A tryptophan on a loop of the target, a DUF192 domain-containing protein from an uncultured Caudovirales phage, marks the spot where the N-terminal tail of an 88-residue minibinder lies against it.

Target sequence: MYINTHISHHIFKTKLLKTPREIEQGMMGKQFTGLFDALLFVMDNMDNIKESSFWMKNCIVPLDIIFIDDRKITKIYHDCKPCVTDECKHYPGKGNLVIELPGGTCKQLNIKKGQIVEFSNCKSPRL

Starting binder sequence: GIPHMSPFERAYAELAAIAREEGADEEAVRFLRALIDASPPFREFARAVRRFIEEKAGELSPRVRDFLERLVAFLERNARLVDEIESQ

Folding the sequences together gives this model.
């Protein structure tokens, strides 16, 4: 399922992860191929938000990891490198959403903490 | 990247711990494991858990029943968040 994510006048075609398997797999072993430019994780939990932690285990491309709470960016980890060992760096953050972009994107586009994230539907109209 | 521990694996671990402490409800633990592995979307996940609670009414320990109801609320909240995002 693809949507558009809007950050500071930039638009990213975004794959929304909606299942346990999709969330567990994330960007592991994958690269952006032109079908989408961003990956969106729904990360709300049973205790109604707190911290989540990401890592780069078994990823093959660098990523920007963006934490979002109530549509506001709370933290950006820039150009996180793949981890191929059993001991990977943890990237903790707060919020109910996480977006991953190609590594370096936020620096290139001047995307920063505190900016607002909005979404729009890119599906065909329904009859 | 990926979550270091997904909300679903965290929920499974918590349910397993409760059931171990109660000395009961192993069927609920197996059910949740199987449901996570089947990987349905949030709303279908919520419906399956709700049906399990209804079918097992009176057989579940109170702590496990409370946990499963909290799990349903979590899944429905996430389903609404997905719906809000997709409906823009």
């Amino acid at each position: 399922m693809y949507i558009n994510t809007h950050i500071s006048h930039h638009i990213f075609k975004t794959k929304l992860l909606k299942t346990p398997r999709e969330i567990e797999q994330g960007m592991m072993g994958k690269q952006f191929t032109g079908l989408f430019d961003a990956l969106l994780f729904v990360m709300d939990n049973m205790d109604n938000i707190k911290e989540s932690s990401f890592w780069m285990k078994n990823c093959i491309v660098p990523l920007d990891i963006i934490f979002i709470d109530d549509r506001k960016i709370t933290k950006i980890y820039h150009d996180c490198k793949p981890c191929v060992t059993d001991e990977c760096k943890h990237y903790p953050g707060k919020g109910n959403l996480v977006i991953e972009l190609p590594g370096g994107t936020c620096k290139q586009l001047n995307i920063k903490k505190g900016q607002i994230v909005e979404f729009s539907n890119c599906k065909s109209p329904r009859l | 990247g990926i979550p270091h521990m997904s909300p679903f694996e965290r929920a499974y671990a918590e349910l397993a711990a409760i059931a171990r402490e109660e000395g009961a409800d192993e069927e609920a633990v197996r059910f949740l494991r199987a449901l996570i592995d089947a990987s349905p979307p949030f709303r279908e996940f919520a419906r399956a858990v709700r049906r399990f609670i209804e079918e097992k009414a009176g057989e579940l320990s109170p702590r496990v029943r409370d946990f499963l109801e909290r799990l349903v609320a979590f899944l429905e909240r996430n389903a609404r968040l997905v719906d809000e995002i997709e409906s823009q």

That tryptophan is W55, and the binder's tail forms backbone hydrogen bonds with it and with target S53. The middle of the binder meets target residues K18 to R21. Its fourth helix runs past the target's D44 to D47 loop and ends on a hydrophobic patch of target L40, L97 and F119.

Nothing here is measured in a lab: the structures are computed, and each effect is judged by how a prediction model rates the interface. Every swap is in the binder, and each mutant is built on and compared with the best design so far.

## Mutant 1: I2W+H4A

I2W+H4A is predicted to stabilize the complex. Binder W2 keeps the backbone bond to target W55, adds packing against target E24 and K57, and hydrogen bonds to the K57 backbone. Binder A4 gives up contact with target H90 but stays bonded to S53. The gain could come from the larger ring, the smaller neighbor or both, and both swaps are carried forward.

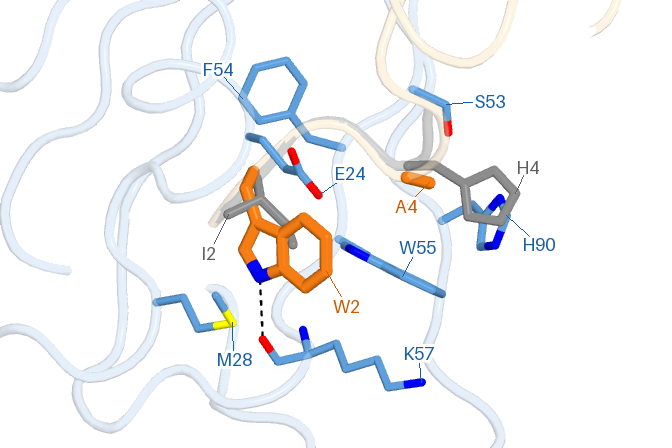
I2W+H4A near target E24, S53, W55, K57 and H90, with old side chains gray, new ones orange and target residues blue. Each close-up shows one of several predicted models, with close polar atoms joined by dashes; the text follows the consensus of the predictions, so the two can differ.

## Mutant 2: P7H+P41D

P7H+P41D leaves predicted binding about the same. The histidine reaches further than proline, resting on target I23 and M43 and bonding to the V42 backbone, while the aspartate loses the old proline's packing on target T19. A gain and a loss may cancel here. Neither swap is kept.

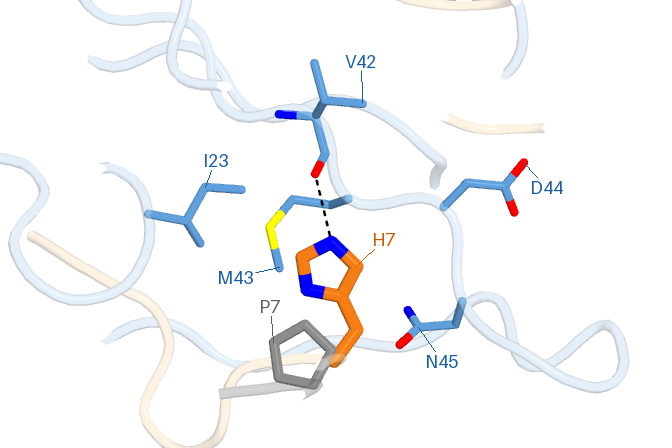
P7H beside target I23, V42 and M43.

## Mutant 3: W2N+A4G

With W2N+A4G, predicted stability hardly moves. Asparagine covers less surface than tryptophan, but it keeps the backbone bond to target W55 and adds hydrogen bonds to W55 and the E24 backbone. Glycine retains only the backbone bond to target S53. Polar contacts can apparently stand in for some of the tail's packing, though the best design so far keeps W2 and A4.

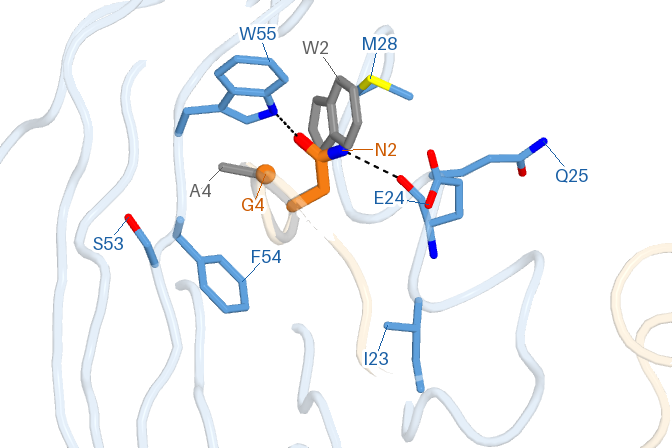
W2N+A4G among target E24, M28, S53 and W55.

## Mutant 4: F42Y+V82W

F42Y+V82W is a poorer predicted binder and is set aside. Binder Y42 loses target I23 but gains a backbone bond to K18. Where the valine touched only target K18, binder W82 spreads over a hydrophobic surface including target L16, L40 and F119. Further along, binder R70 loses its salt bridge to target D47, so the bulky ring may be displacing the fourth helix.

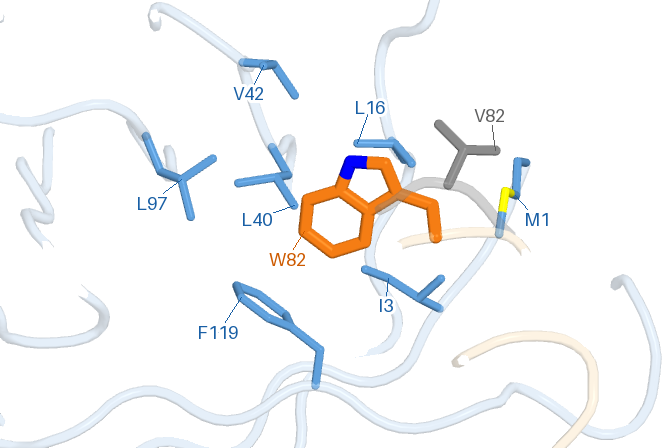
V82W near target L16, L40 and F119, with the old binder laid onto the new pose.

## Mutant 5: F74K+E86N

F74K+E86N is predicted to destabilize the complex. Lysine replaces the aromatic ring on the target's D44 to M46 stretch and forms a salt bridge with D44, but binder R77 loses its bond to the target N45 backbone. Binder N86 gives up both the salt bridge to target K18 and packing on L16. The new ion pair seems not to repay these losses, and the swaps are dropped.

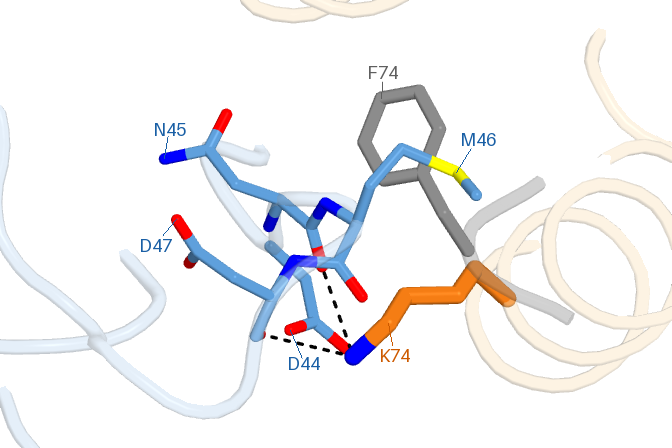
F74K against target D44, N45, M46 and D47.

## Mutant 6: I36M+N78H

I36M+N78H makes no clear difference to predicted binding. Position 36 only grazes the target with either side chain. Binder H78 still sits against target V42 and D44 but lacks the asparagine's bond to the D44 backbone, which suggests that this bond is dispensable. The best design so far stands.

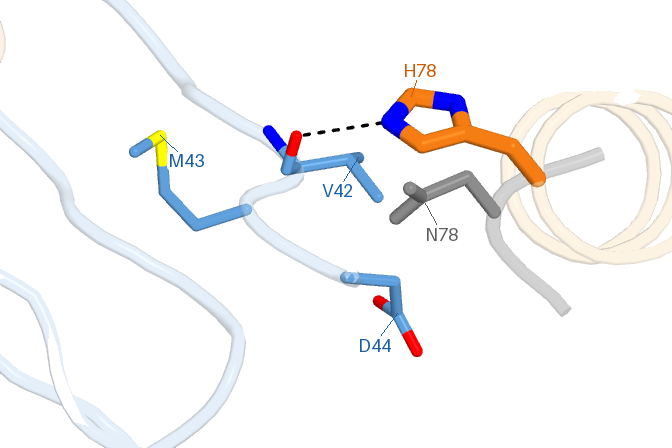
N78H next to target V42, M43 and D44.

## Mutant 7: S39Q+R77T

S39Q+R77T gives a far poorer predicted binder and is discarded. Short, neutral threonine cannot reproduce the arginine's salt bridge to target D44, and the bond to the N45 backbone goes too. Glutamine loses the serine's hydrogen bond to target T19. Polar links break in two separate regions, so either swap could account for the drop.

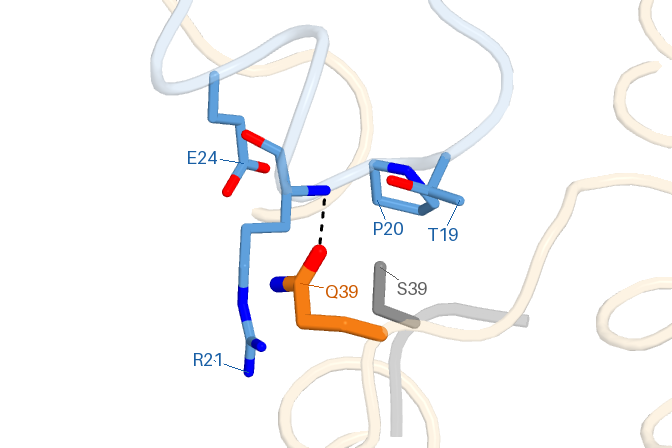
S39Q beside target T19, P20 and R21.

## Mutant 8: W2N+F42Y

The complex is predicted to be about as stable with W2N+F42Y as without. Binder N2 again trades packing for hydrogen bonds to target E24 and W55, and binder Y42 stays against target K18 and V42. Neither is kept, but tolerance of tyrosine here points to V82W as the likelier problem in mutant 4.

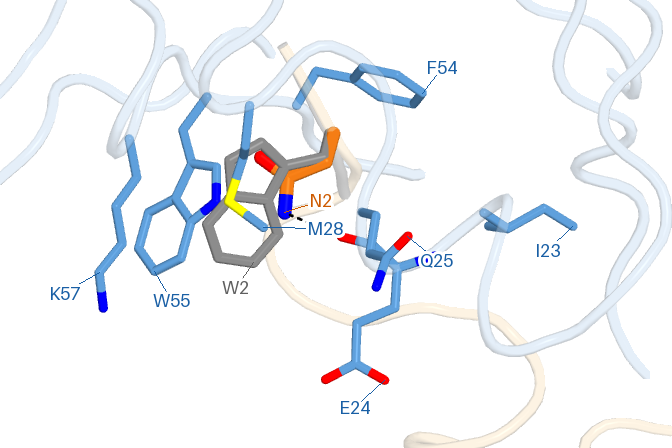
W2N among target E24, M28, W55 and K57.

## Mutant 9: R77E+I85V

R77E+I85V is predicted to destabilize the complex severely. Glutamate removes the salt bridge to target D44 and puts a negative charge near an acidic loop. Valine keeps target F119 but leaves L40 and L97 for S120 and N121. Both charge mismatch and reduced hydrophobic packing are plausible causes, and neither swap survives.

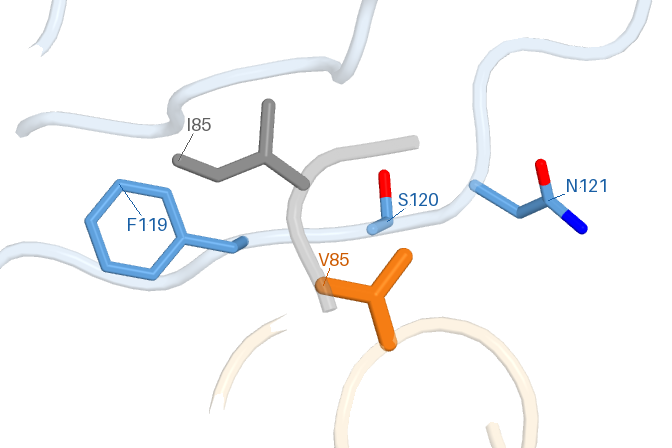
I85V near target F119, S120 and N121, with the old binder laid onto the new pose.

## Mutant 10: I36Y+F67H

I36Y+F67H is a better predicted binder, although the contacts do not readily explain why. Binder Y36 merely brushes target R21, and binder H67 lies on target M46 as the phenylalanine did. Elsewhere, binder P7, A11 and F42 pick up target N45, M46 and T19 respectively, while hydrogen bonds to target T19 and D44 disappear. This becomes the best design so far, with both swaps joining I2W+H4A.

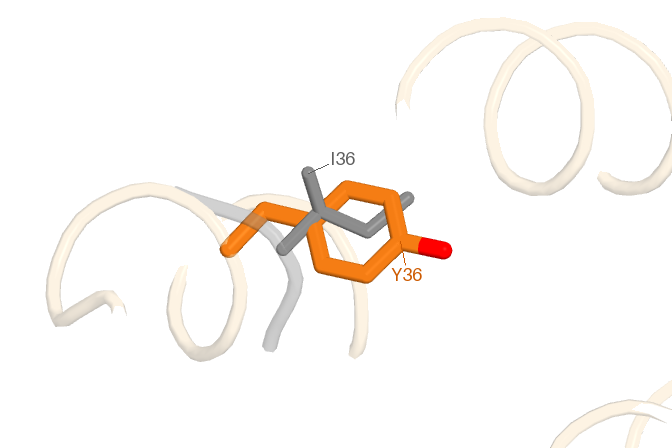
I36Y, with no target residue close enough to be drawn.

## Mutant 11: D37S+F42G

D37S+F42G makes a poorer predicted binder. Serine preserves the bond to target R21, which uses the binder's backbone. Glycine, however, loses the phenylalanine's packing on target K18, T19 and P20 and its backbone bond to K18. The salt bridge from binder R77 to target D44 also goes. Glycine may loosen the third helix as well as removing contact, and the pair is not kept.

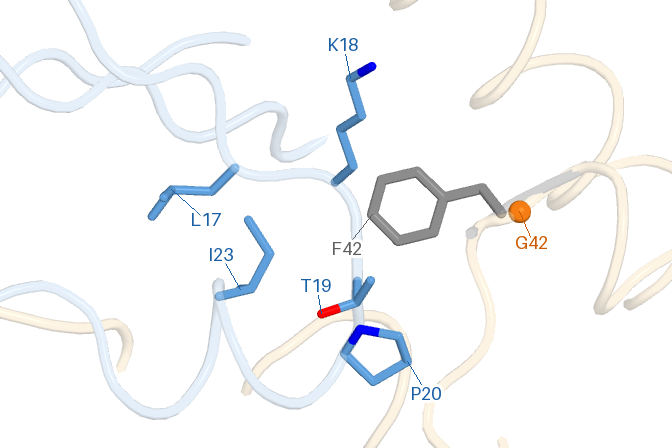
F42G beside target K18, T19 and P20.

## Mutant 12: E9Q+Q88S

E9Q+Q88S is predicted to destabilize the complex and is dropped. The local contacts do not show why: binder Q9 settles against target E24, and binder S88 keeps target F119 while adding a backbone bond to N121. The cost may lie elsewhere, as binder A4 and A11 lose packing and binder F42 loses its backbone bond to target K18.

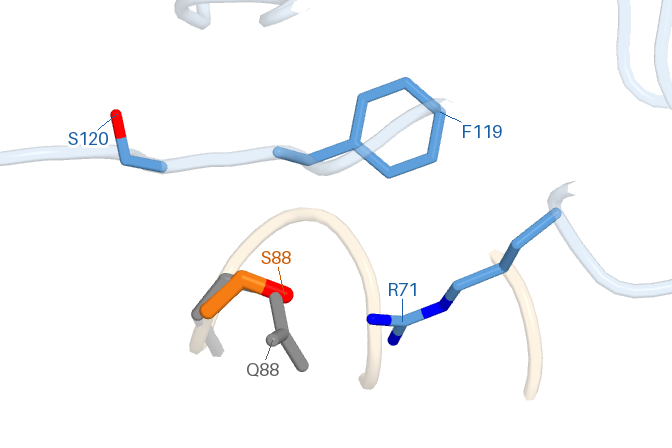
Q88S near target R71, F119 and S120.

## Mutant 13: R10N+F42Q

Predicted binding is essentially unchanged by R10N+F42Q, and neither swap is adopted. Binder R10 had only a glancing contact with target D47 to lose. Binder Q42 sheds the ring's packing but, unlike glycine, keeps the backbone bond to target K18. An aromatic ring therefore seems optional at this position.

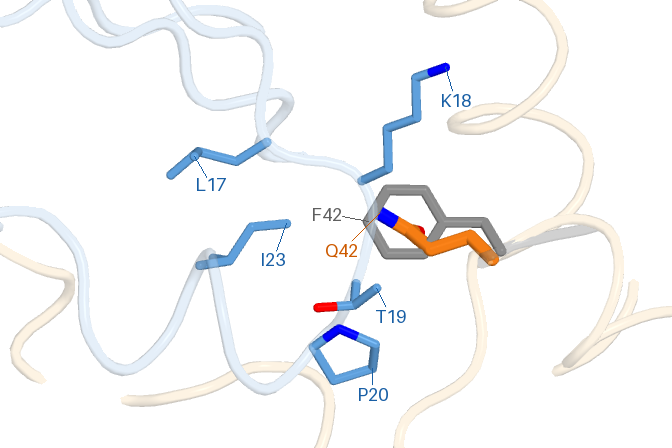
F42Q beside target K18, T19 and P20.

## Mutant 14: I85Y+Q88T

I85Y+Q88T is a much poorer predicted binder. Tyrosine leaves the isoleucine's partners, target L16, L40 and L97, and lies instead by I3, S120 and N121 while still touching F119. Threonine exchanges packing on target F119 for a hydrogen bond to N121. New hydrogen bonds seem a poor substitute for covering this hydrophobic patch, and both swaps are rejected.

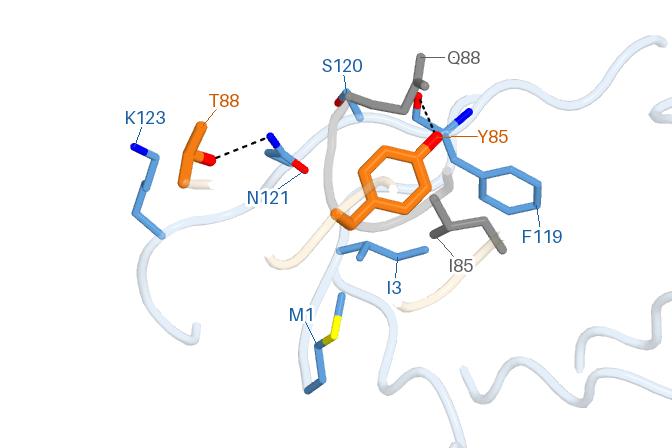
I85Y+Q88T near target I3, F119, S120 and N121, with the old binder laid onto the new pose.

## Mutant 15: P40N+L81M

With P40N+L81M, the complex is predicted to be less stable. Position 40 stays at the fringe of the interface, and methionine keeps the leucine's contacts with target V42, N96 and L97 while adding D44. Binder S39 shifts its hydrogen bond from target R21 to T19, so losing the rigid proline may alter that loop, but the cause is unclear. Neither swap is retained.

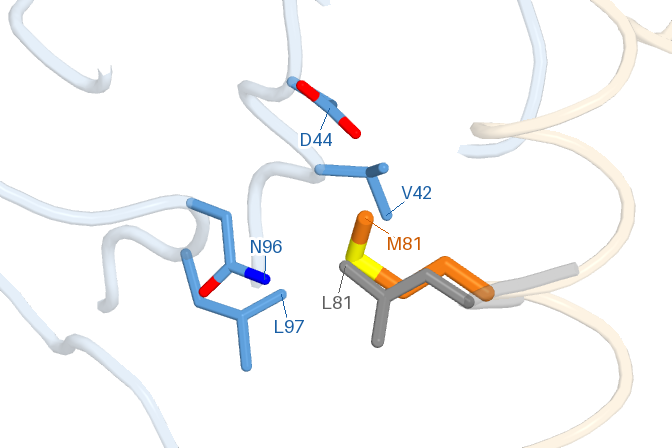
L81M among target V42, D44, N96 and L97.

## Mutant 16: A4H+Q88V

A4H+Q88V is predicted to destabilize the complex strongly and is discarded. Valine still touches target F119, but histidine loses the backbone bond to target S53. The tail rearranges, with binder G1 leaving target M27 and binder W2 leaving target E24 and M28. This fits a preference for a small residue at position 4, although histidine made the S53 bond in the starting design and Q88V may share the blame.

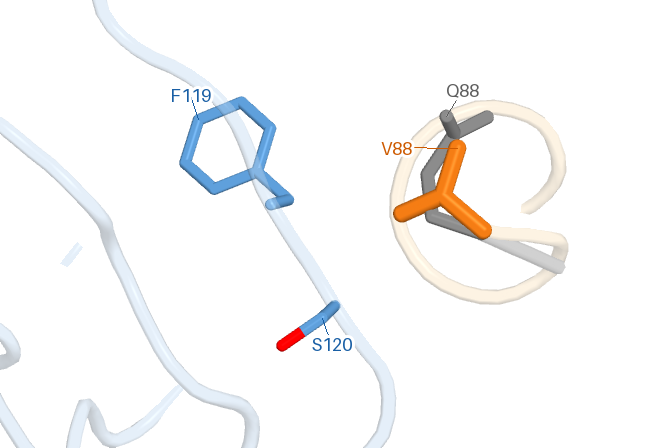
Q88V next to target F119 and S120.

## Mutant 17: W2F+F8Q

W2F+F8Q yields a far poorer predicted binder and is not kept. Phenylalanine touches the same residues as tryptophan but has no ring NH to bond to the target K57 backbone. Binder Q8 loses target I23, and binder S6 loses its hold on target E24. Since asparagine at position 2 also lacks the K57 bond and is tolerated, F8Q may matter more, though no mutant isolates it.

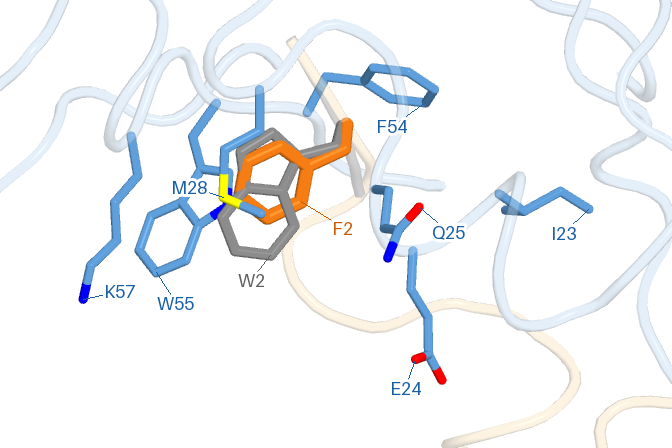
W2F among target E24, Q25, M28, W55 and K57.

## The final design

The best design overall is mutant 10, which carries I2W+H4A+I36Y+F67H and is a far better predicted binder than the start.

Final binder sequence: GWPAMSPFERAYAELAAIAREEGADEEAVRFLRALYDASPPFREFARAVRRFIEEKAGELSPRVRDHLERLVAFLERNARLVDEIESQ

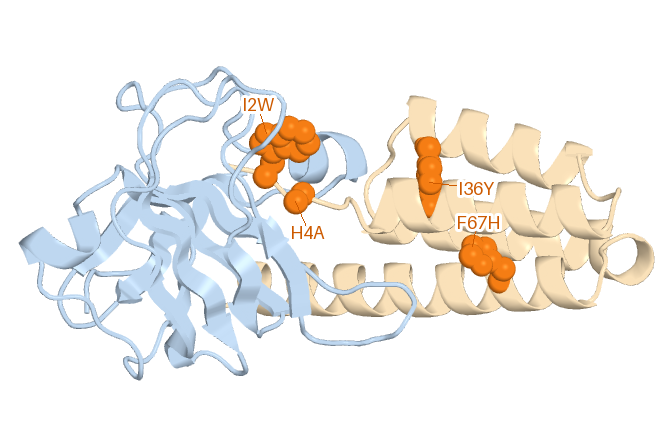
The whole final complex, with the target pale blue, the binder pale orange and side chains that differ from the start as orange spheres.

## What this target wants from a binder

Because the swaps come in pairs, preferences at single positions are inferences. At the tail, the predictions favor backbone bonds to target M27, S53 and W55, with a small residue at binder position 4. Position 2 suits a side chain that both packs and hydrogen bonds, such as tryptophan or asparagine. Nearby, they favor keeping hydrophobic binder F8 over target P20 and I23.

Along the fourth helix, the predictions favor arginine at 77 facing target D44 and isoleucine at 85 on the patch around target L40, L97 and F119. They also support retaining binder F74, L81, a compact V82, acidic E86 opposite target K18, and Q88. Binder Y36 and H67 are favored together for unclear reasons, while position 42 accepts phenylalanine, tyrosine or glutamine.

The predictions argue against glycine at 42, bulk at 4 or 82, loss of the positive charge at 77, and a smaller or larger side chain at 85. An added contact is not expected to help if it costs the packing and salt bridges already in place.